Our target was a STAS domain-containing protein from Sporosarcina: MAGIEILDNGILIVTLRGELDNHQANQIRTHISTSIFTGQVRAIIWNLEGLGFMDSAGIGLILGRMRDLVPSNGETLILNPTPTMEKIFNFSGLGSTIRHCTVDKAIGEIGGVLHEQ

We started from this nanobody: QVQLQESGGGLVQAGGSLRLSCAASGNINSNIYVGWYRQAPGKEREFVAGILVDETLYADSVKGRFTISRDNAKNTVYLQMNSLKPEDTAVYYCAAFDIRTGDQYWGQGTQVTVSS

Structure prediction before any mutation:
């Protein structure tokens, strides 16, 4: 399903697996949005490696949380989308957020960016 | 298949406003992402704004000035453009993406010209 882990440096790792229904997406949305608005989260890594299909609920979850991060200049990385998902993200103007790498490498990349802020 | 027709472009003075419309022939349901893109002469096409269900996204260059919205009854997506600048001069394209099939549909574009 979904795994959520927040690191001490404010990086949130969201792992999506299988399929994500609207109910699960709404629960995740509320939790992440609250963490952003209270200042607990400064960056999100979306790990999509285990996700075979993404519908409008999943895409909306990601888009909305990227929007929530804008006031704090927060960073987003989207890891290992399928080619179909990558097309969706590129079409939405999010191509620069895509990485094909491990979660650990993504953490290192964002950690460097957050330190420079 | 979705067919898209843009309207509302034209010539406007800097600081002015325009509202672009994107009328769709097919139903814009919860699986259809609709976006506005623009292309100035000699430049690459760039993302402006997008909407999927209730979620919106804006390019940094237009945040606070442009608003994307949807009227489901009219099967139409709008781009309200306020505080226009000469840099906003471009052909504006409406596009739809079916997130289930990966199919993309593009309008033919509408010219927006912002004079100083």
């Amino acid at each position: 399903m979904a795994g959520i882990e927040i690191l001490d440096n404010g990086i949130l790792i969201v792992t999506l697996r299988g399929e994500l229904d609207n109910h699960q997406a709404n629960q995740i949305r509320t939790h992440i949005s609250t963490s952003i608005f209270t200042g607990q989260v400064r960056a999100i890594i979306w790990n999509l490696e285990g996700l075979g299909f993404m519908d409008s609920a999943g895409i909306g979850l990601i888009l909305g949380r990227m929007r929530d991060l804008v006031p704090s200049n927060g960073e987003t990385l989207i890891l290992n989308p399928t080619p179909t998902m990558e097309k969706i993200f590129n079409f939405s103007g999010l191509g620069s957020t895509i990485r094909h790498c491990t979660v650990d490498k993504a953490i290192g990349e964002i950690g460097g960016v957050l330190h420079e802020q | 298949q979705v067919q898209l027709q843009e309207s509302g472009g034209g010539l406007v003075q800097a600081g002015g406003s325009l509202r672009l419309s994107c009328a769709a022939s097919g139903n814009i349901n919860s699986n259809i992402y609709v976006g506005w893109y623009r292309q100035a002469p000699g430049k690459e096409r760039e993302f402006v704004a997008g909407i999927l269900v209730d979620e919106t996204l804006y390019a940094d260059s237009v945040k606070g000035r442009f608003t994307i919205s949807r009227d489901n009854a009219k099967n139409t997506v709008y781009l309200q453009m306020n505080s226009l600048k000469p840099e906003d001069t471009a052909v504006y394209y409406c596009a739809a993406f079916d997130i289930r099939t990966g199919d993309q549909y593009w309008g033919q574009g509408t010219q927006v010209t912002v004079s100083s």

The site lay mostly on two helical stretches of the target, S56 to V70 and T84 to L94, with D55 and G93 contributed by loops. Numbering runs sequentially along each chain and follows no antibody scheme. Every structure and outcome here was computed, and none was measured. Each design was made from, and compared with, the best one so far, which we'll call the template.

## Design 1: E55H

We began in CDR2 with E55H. The starting nanobody had no reliable placement on the target, so E55 had no contacts to assign. The result was a predicted loss. The mutant could not be placed either, which left no structural explanation.

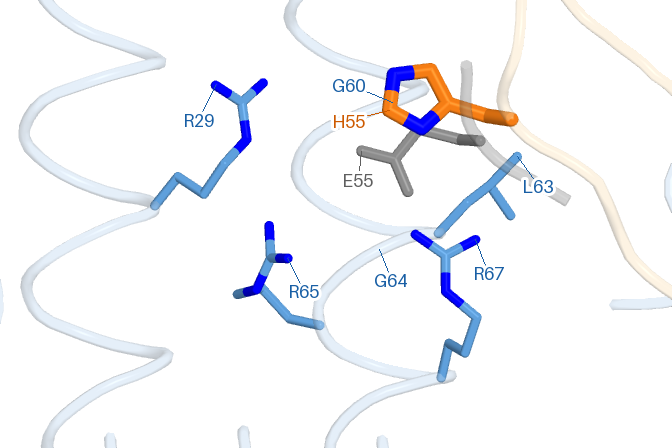
E55H, with the old side chain in gray, the new one in orange and target residues, including L63, G64 and R67, in blue. Throughout, dashed lines are the polar contacts of just the one model drawn; a bond that most other predictions lack is treated as absent in the text.

## Design 2: F97I

Next, F97I swapped an aromatic ring in CDR3, again without assignable contacts, for a smaller, branched side chain. This brought a large predicted gain and became the template. The nanobody now settled onto the target, with I97 against target I88 and F91. Isoleucine probably fitted this nonpolar patch where the ring could not.

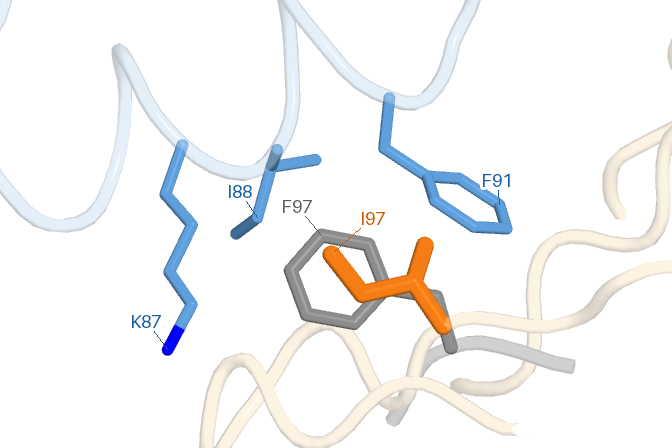
F97I beside target K87, I88 and F91.

## Design 3: I97W

I97W put the largest side chain where isoleucine had met target I88 and F91. A large predicted loss followed. The complex no longer had a dependable arrangement, which suggested that tryptophan, like phenylalanine, was too bulky here.

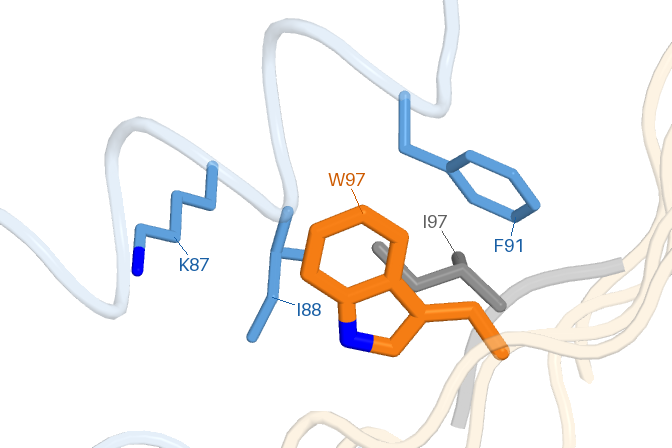
I97W with target K87, I88 and F91.

## Design 4: I97T

What about threonine facing target I88 and F91? I97T kept the branching but shortened the side chain and added a hydroxyl. The predicted loss was large, and the binding mode became uncertain. Threonine presumably offered too little nonpolar surface.

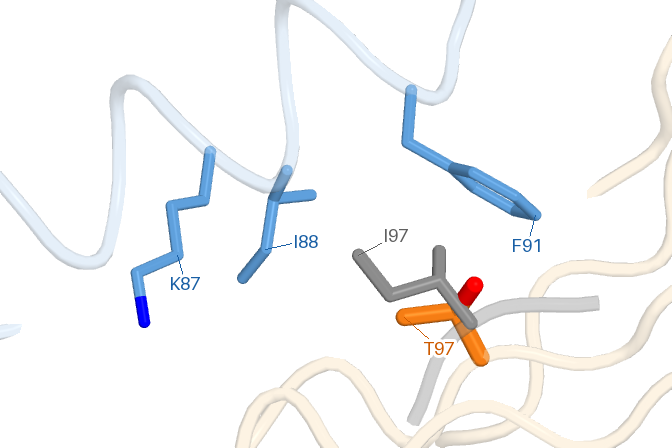
I97T near target K87, I88 and F91.

## Design 5: A96M

One step back along CDR3, A96M lengthened a residue that only grazed target F91. Predicted binding was essentially unchanged, so we kept the template. Methionine made the same glancing contact, perhaps because this side chain pointed away from the interface.

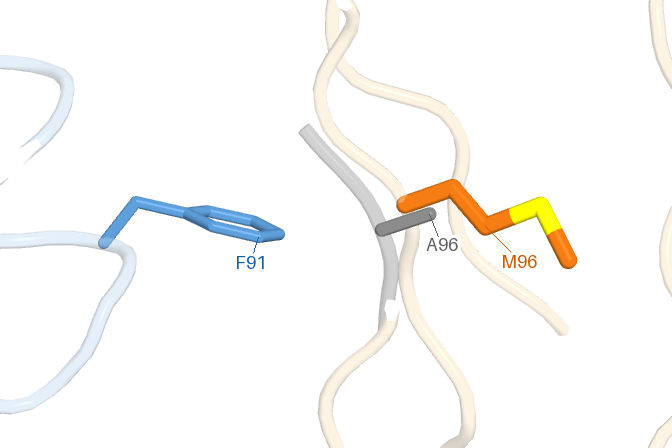
A96M and target F91.

## Design 6: G102L

G102L added a side chain to a CDR3 glycine that had just brushed target K87. It produced a predicted gain and was carried forward. L102 rested against target T84 and I88, probably extending the nonpolar contact around the binder's I97.

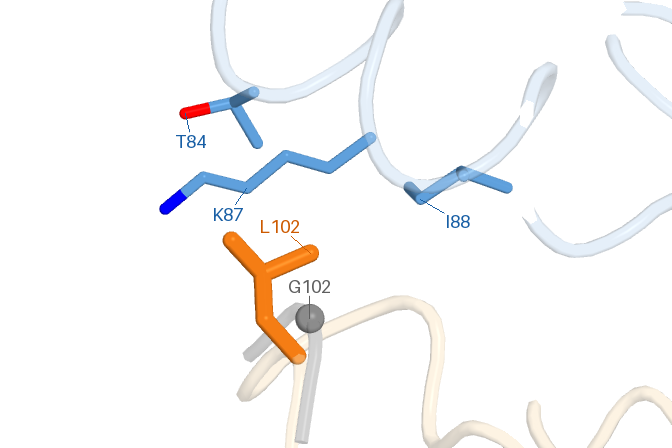
G102L alongside target T84, K87 and I88.

## Design 7: L52S+I97L

Here two mutations came together, L52S+I97L. In CDR2, L52 had lain against target S56 and I59, while I97 had met target I88 and F91. The pair gave a predicted loss. L97 kept both partners, but S52 only skimmed target G60, and the binder's E55 picked up target G64. Losing the leucine contacts at 52 was a plausible cause, though neither mutation was tested alone.

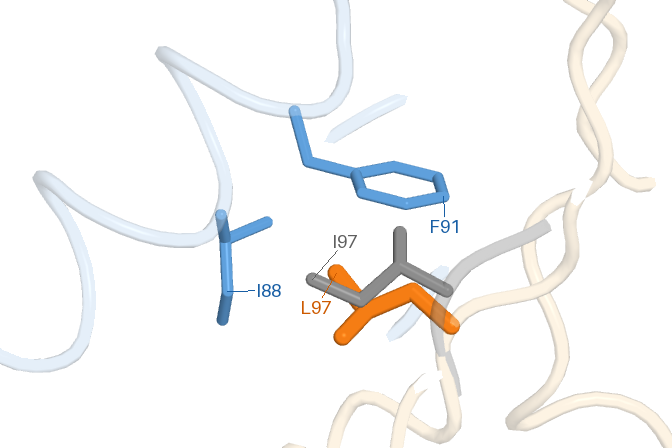
I97L, one mutation of the pair, with target I88 and F91.

## Design 8: A95I

A95I enlarged a CDR3 alanine that sat directly against target F91. We saw a large predicted loss, with no trustworthy placement of the nanobody. The likely reason was that the target's ring left room for little more than a methyl group.

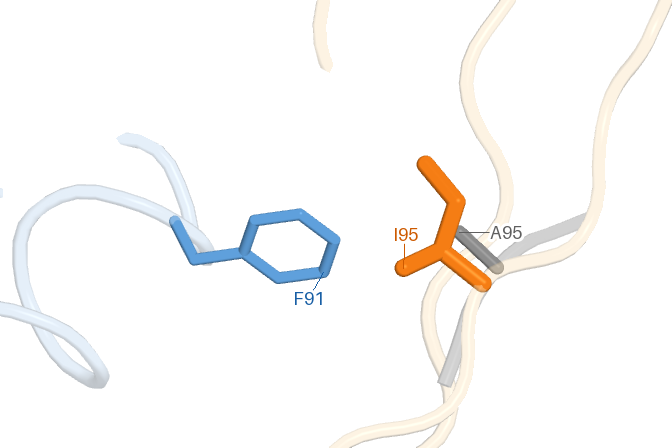
A95I next to target F91.

## Design 9: A96V

With A96V we returned to the alanine that lightly touched target F91. The prediction hardly moved, and the template stood. Valine, like methionine, added no real contact, so position 96 seemed peripheral to the interface.

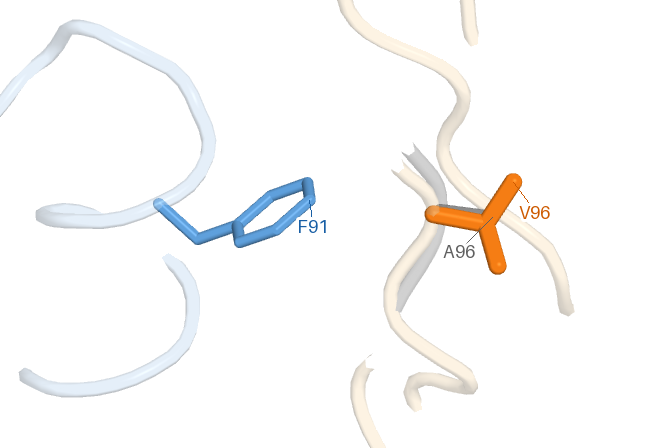
A96V shown with target F91.

## Design 10: Y33K

Over in CDR1, Y33K replaced a tyrosine that pressed against target F91 and S92 and hydrogen-bonded to the S92 backbone. The outcome was a large predicted loss, and the complex became ill-defined. A flexible, charged lysine probably could not stand in for a broad aromatic ring.

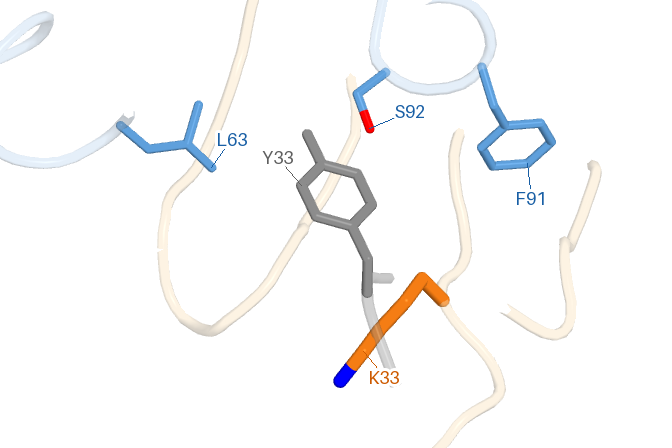
Y33K among target L63, F91 and S92.

## Design 11: I97E

I97E introduced a negative charge where isoleucine touched target I88 and F91. It caused a large predicted loss and left no reliable binding mode. Although target K87 was nearby, burying a carboxylate against two nonpolar residues was likely too costly.

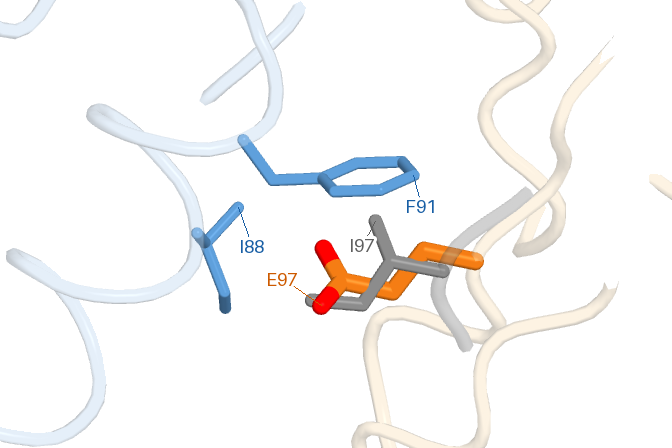
I97E beside target I88 and F91.

## Design 12: L57N+Q104E

L57N+Q104E altered two loops. L57 in CDR2 had contacted target L63, G93 and L94, and Q104 in CDR3 had leaned on target F91. Together the mutations delivered a large predicted gain, and both entered the template.

N57 gave up target G93 and L94, kept L63 and hydrogen-bonded to the S92 backbone. E104 kept target F91 and formed a salt bridge with K87. The binder's I97 and L102 also closed against that lysine, with L102 adding a backbone hydrogen bond, while its S30 lost one to target S56. The new polar pairings plausibly secured the edges of the nonpolar patch, but this design could not divide the credit.

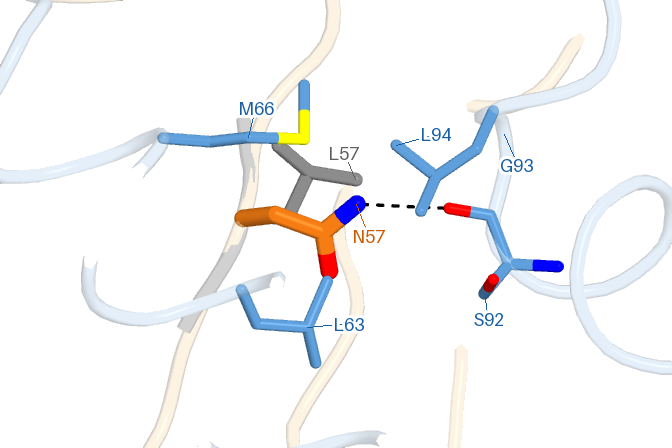
L57N, one of the two mutations, with target L63, M66, S92, G93 and L94.

## Design 13: Y33Q

Y33Q put an amide in place of the ring lying against target F91 and S92. This time there was a large predicted loss. Q33 touched and hydrogen-bonded to target S92, but both it and the binder's framework W106 lost contact with F91. Taken with the lysine result, this suggested that hydrogen bonding could not replace the ring's packing.

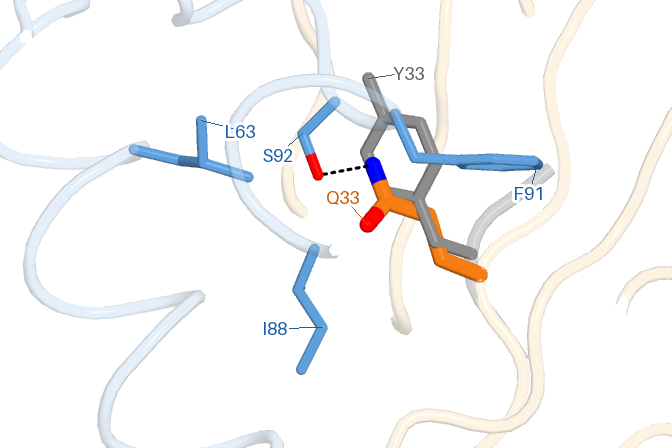
Y33Q near target L63, I88, F91 and S92.

## Design 14: N57F+A96P

N57F+A96P replaced the asparagine that met target L63 and the S92 backbone, along with the alanine at the fringe of target F91. The predicted loss was large, and no credible interface remained. Phenylalanine could not make the asparagine's hydrogen bond, and proline may have distorted CDR3. Either or both could have been responsible.

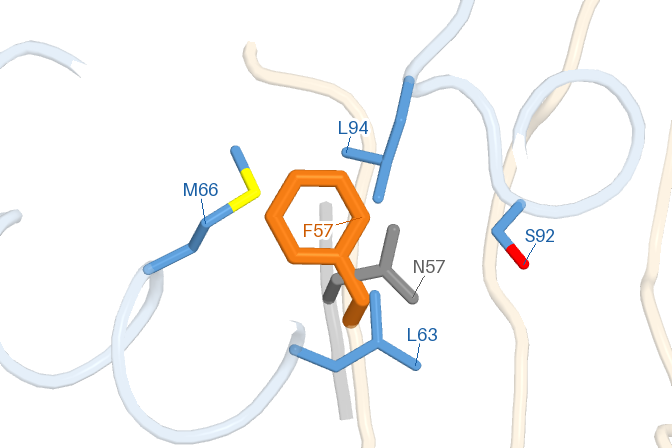
N57F, from the double mutant, with target L63, M66, S92 and L94.

## Design 15: S30R+E104P

In S30R+E104P, the CDR1 serine had scarcely reached target S56, whereas the glutamate had touched target F91 and paired with K87. A large predicted loss resulted. R30 stayed marginal, and P104 merely grazed target F91. The salt bridge vanished, as did I97's contact and L102's hydrogen bond with target K87, and W106's contact with target F91. That pattern pointed toward the proline, without isolating it.

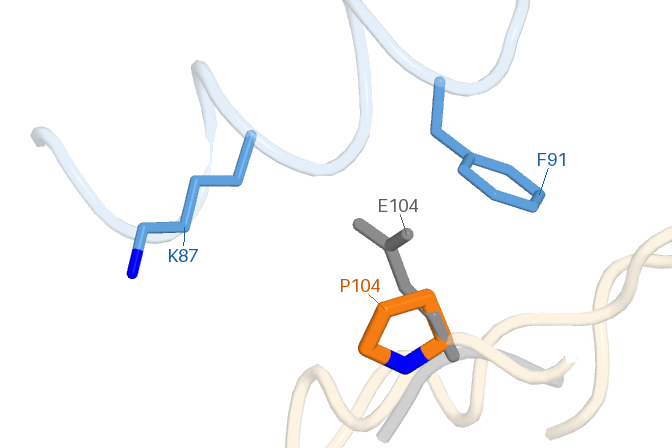
E104P, one of the paired mutations, beside target K87 and F91.

## Design 16: L52F

L52F placed a ring where leucine contacted target S56 and I59. Predicted binding stayed about level, so the template kept its leucine. F52 held both contacts and reached target L63, while the binder's E55 gained target G64. The position apparently had room for a larger nonpolar group but drew no clear benefit from it.

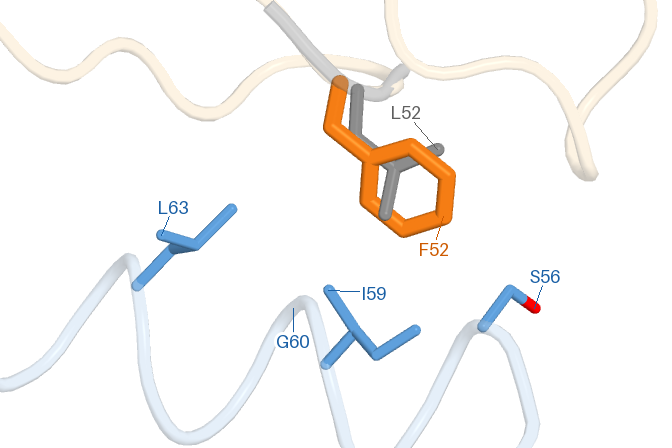
L52F among target S56, I59, G60 and L63.

## Design 17: N57S

N57S shortened the residue that touched target L63 and hydrogen-bonded to the S92 backbone. It led to a large predicted loss. S57 hardly reached either partner, the hydrogen bond disappeared, and the binder's W106 came away from target F91. Serine was probably too short to do asparagine's job.

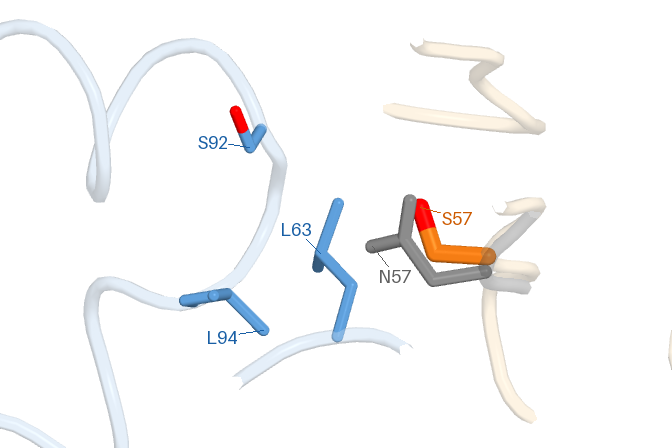
N57S with target L63, S92 and L94.

## What this target wanted

The best design was therefore design 12, carrying L57N+F97I+G102L+Q104E. It showed a large predicted gain over the start, with a confidently modelled interface.

Here was its sequence: QVQLQESGGGLVQAGGSLRLSCAASGNINSNIYVGWYRQAPGKEREFVAGILVDETNYADSVKGRFTISRDNAKNTVYLQMNSLKPEDTAVYYCAAIDIRTLDEYWGQGTQVTVSS

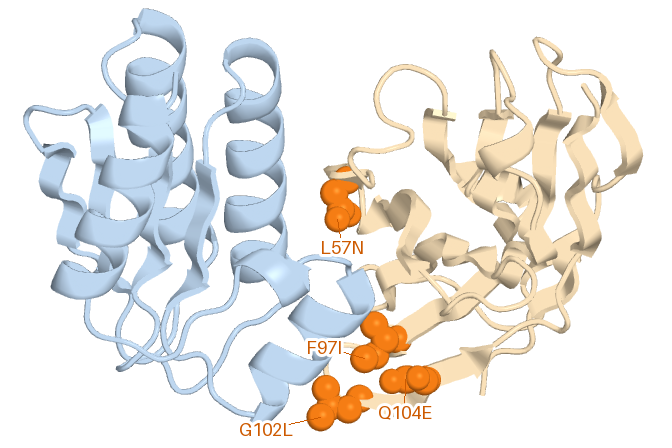
The whole final complex, with the target in pale blue, the binder in pale orange and the side chains of L57N+F97I+G102L+Q104E as orange spheres.

So what should we take away? The predictions favored a binder that surrounded target F91 and I88 with closely fitted side chains. That meant a medium-sized aliphatic residue at 97, an aromatic ring at 33, a small alanine at 95 and leucine at 102. Framework Y37 and W106 also met target F91, F47 covered target S92 and G93, and I99 in CDR3 spanned target D55, S56, I59 and I88, though none of these four was varied.

Around that core, the predictions favored asparagine at 57, reaching the target's S92 backbone, together with glutamate at 104, opposite target K87. The binder's E55 formed another salt bridge, with target R67. Leucine and phenylalanine served about equally at 52, as did alanine, valine and methionine at 96.

They argued against aromatic, polar or charged residues at 97, extra bulk at 95, removing the ring at 33 and shortening 57 to serine. Serine at 52, phenylalanine at 57 and prolines in CDR3 also looked unfavorable, but each appeared only alongside another mutation.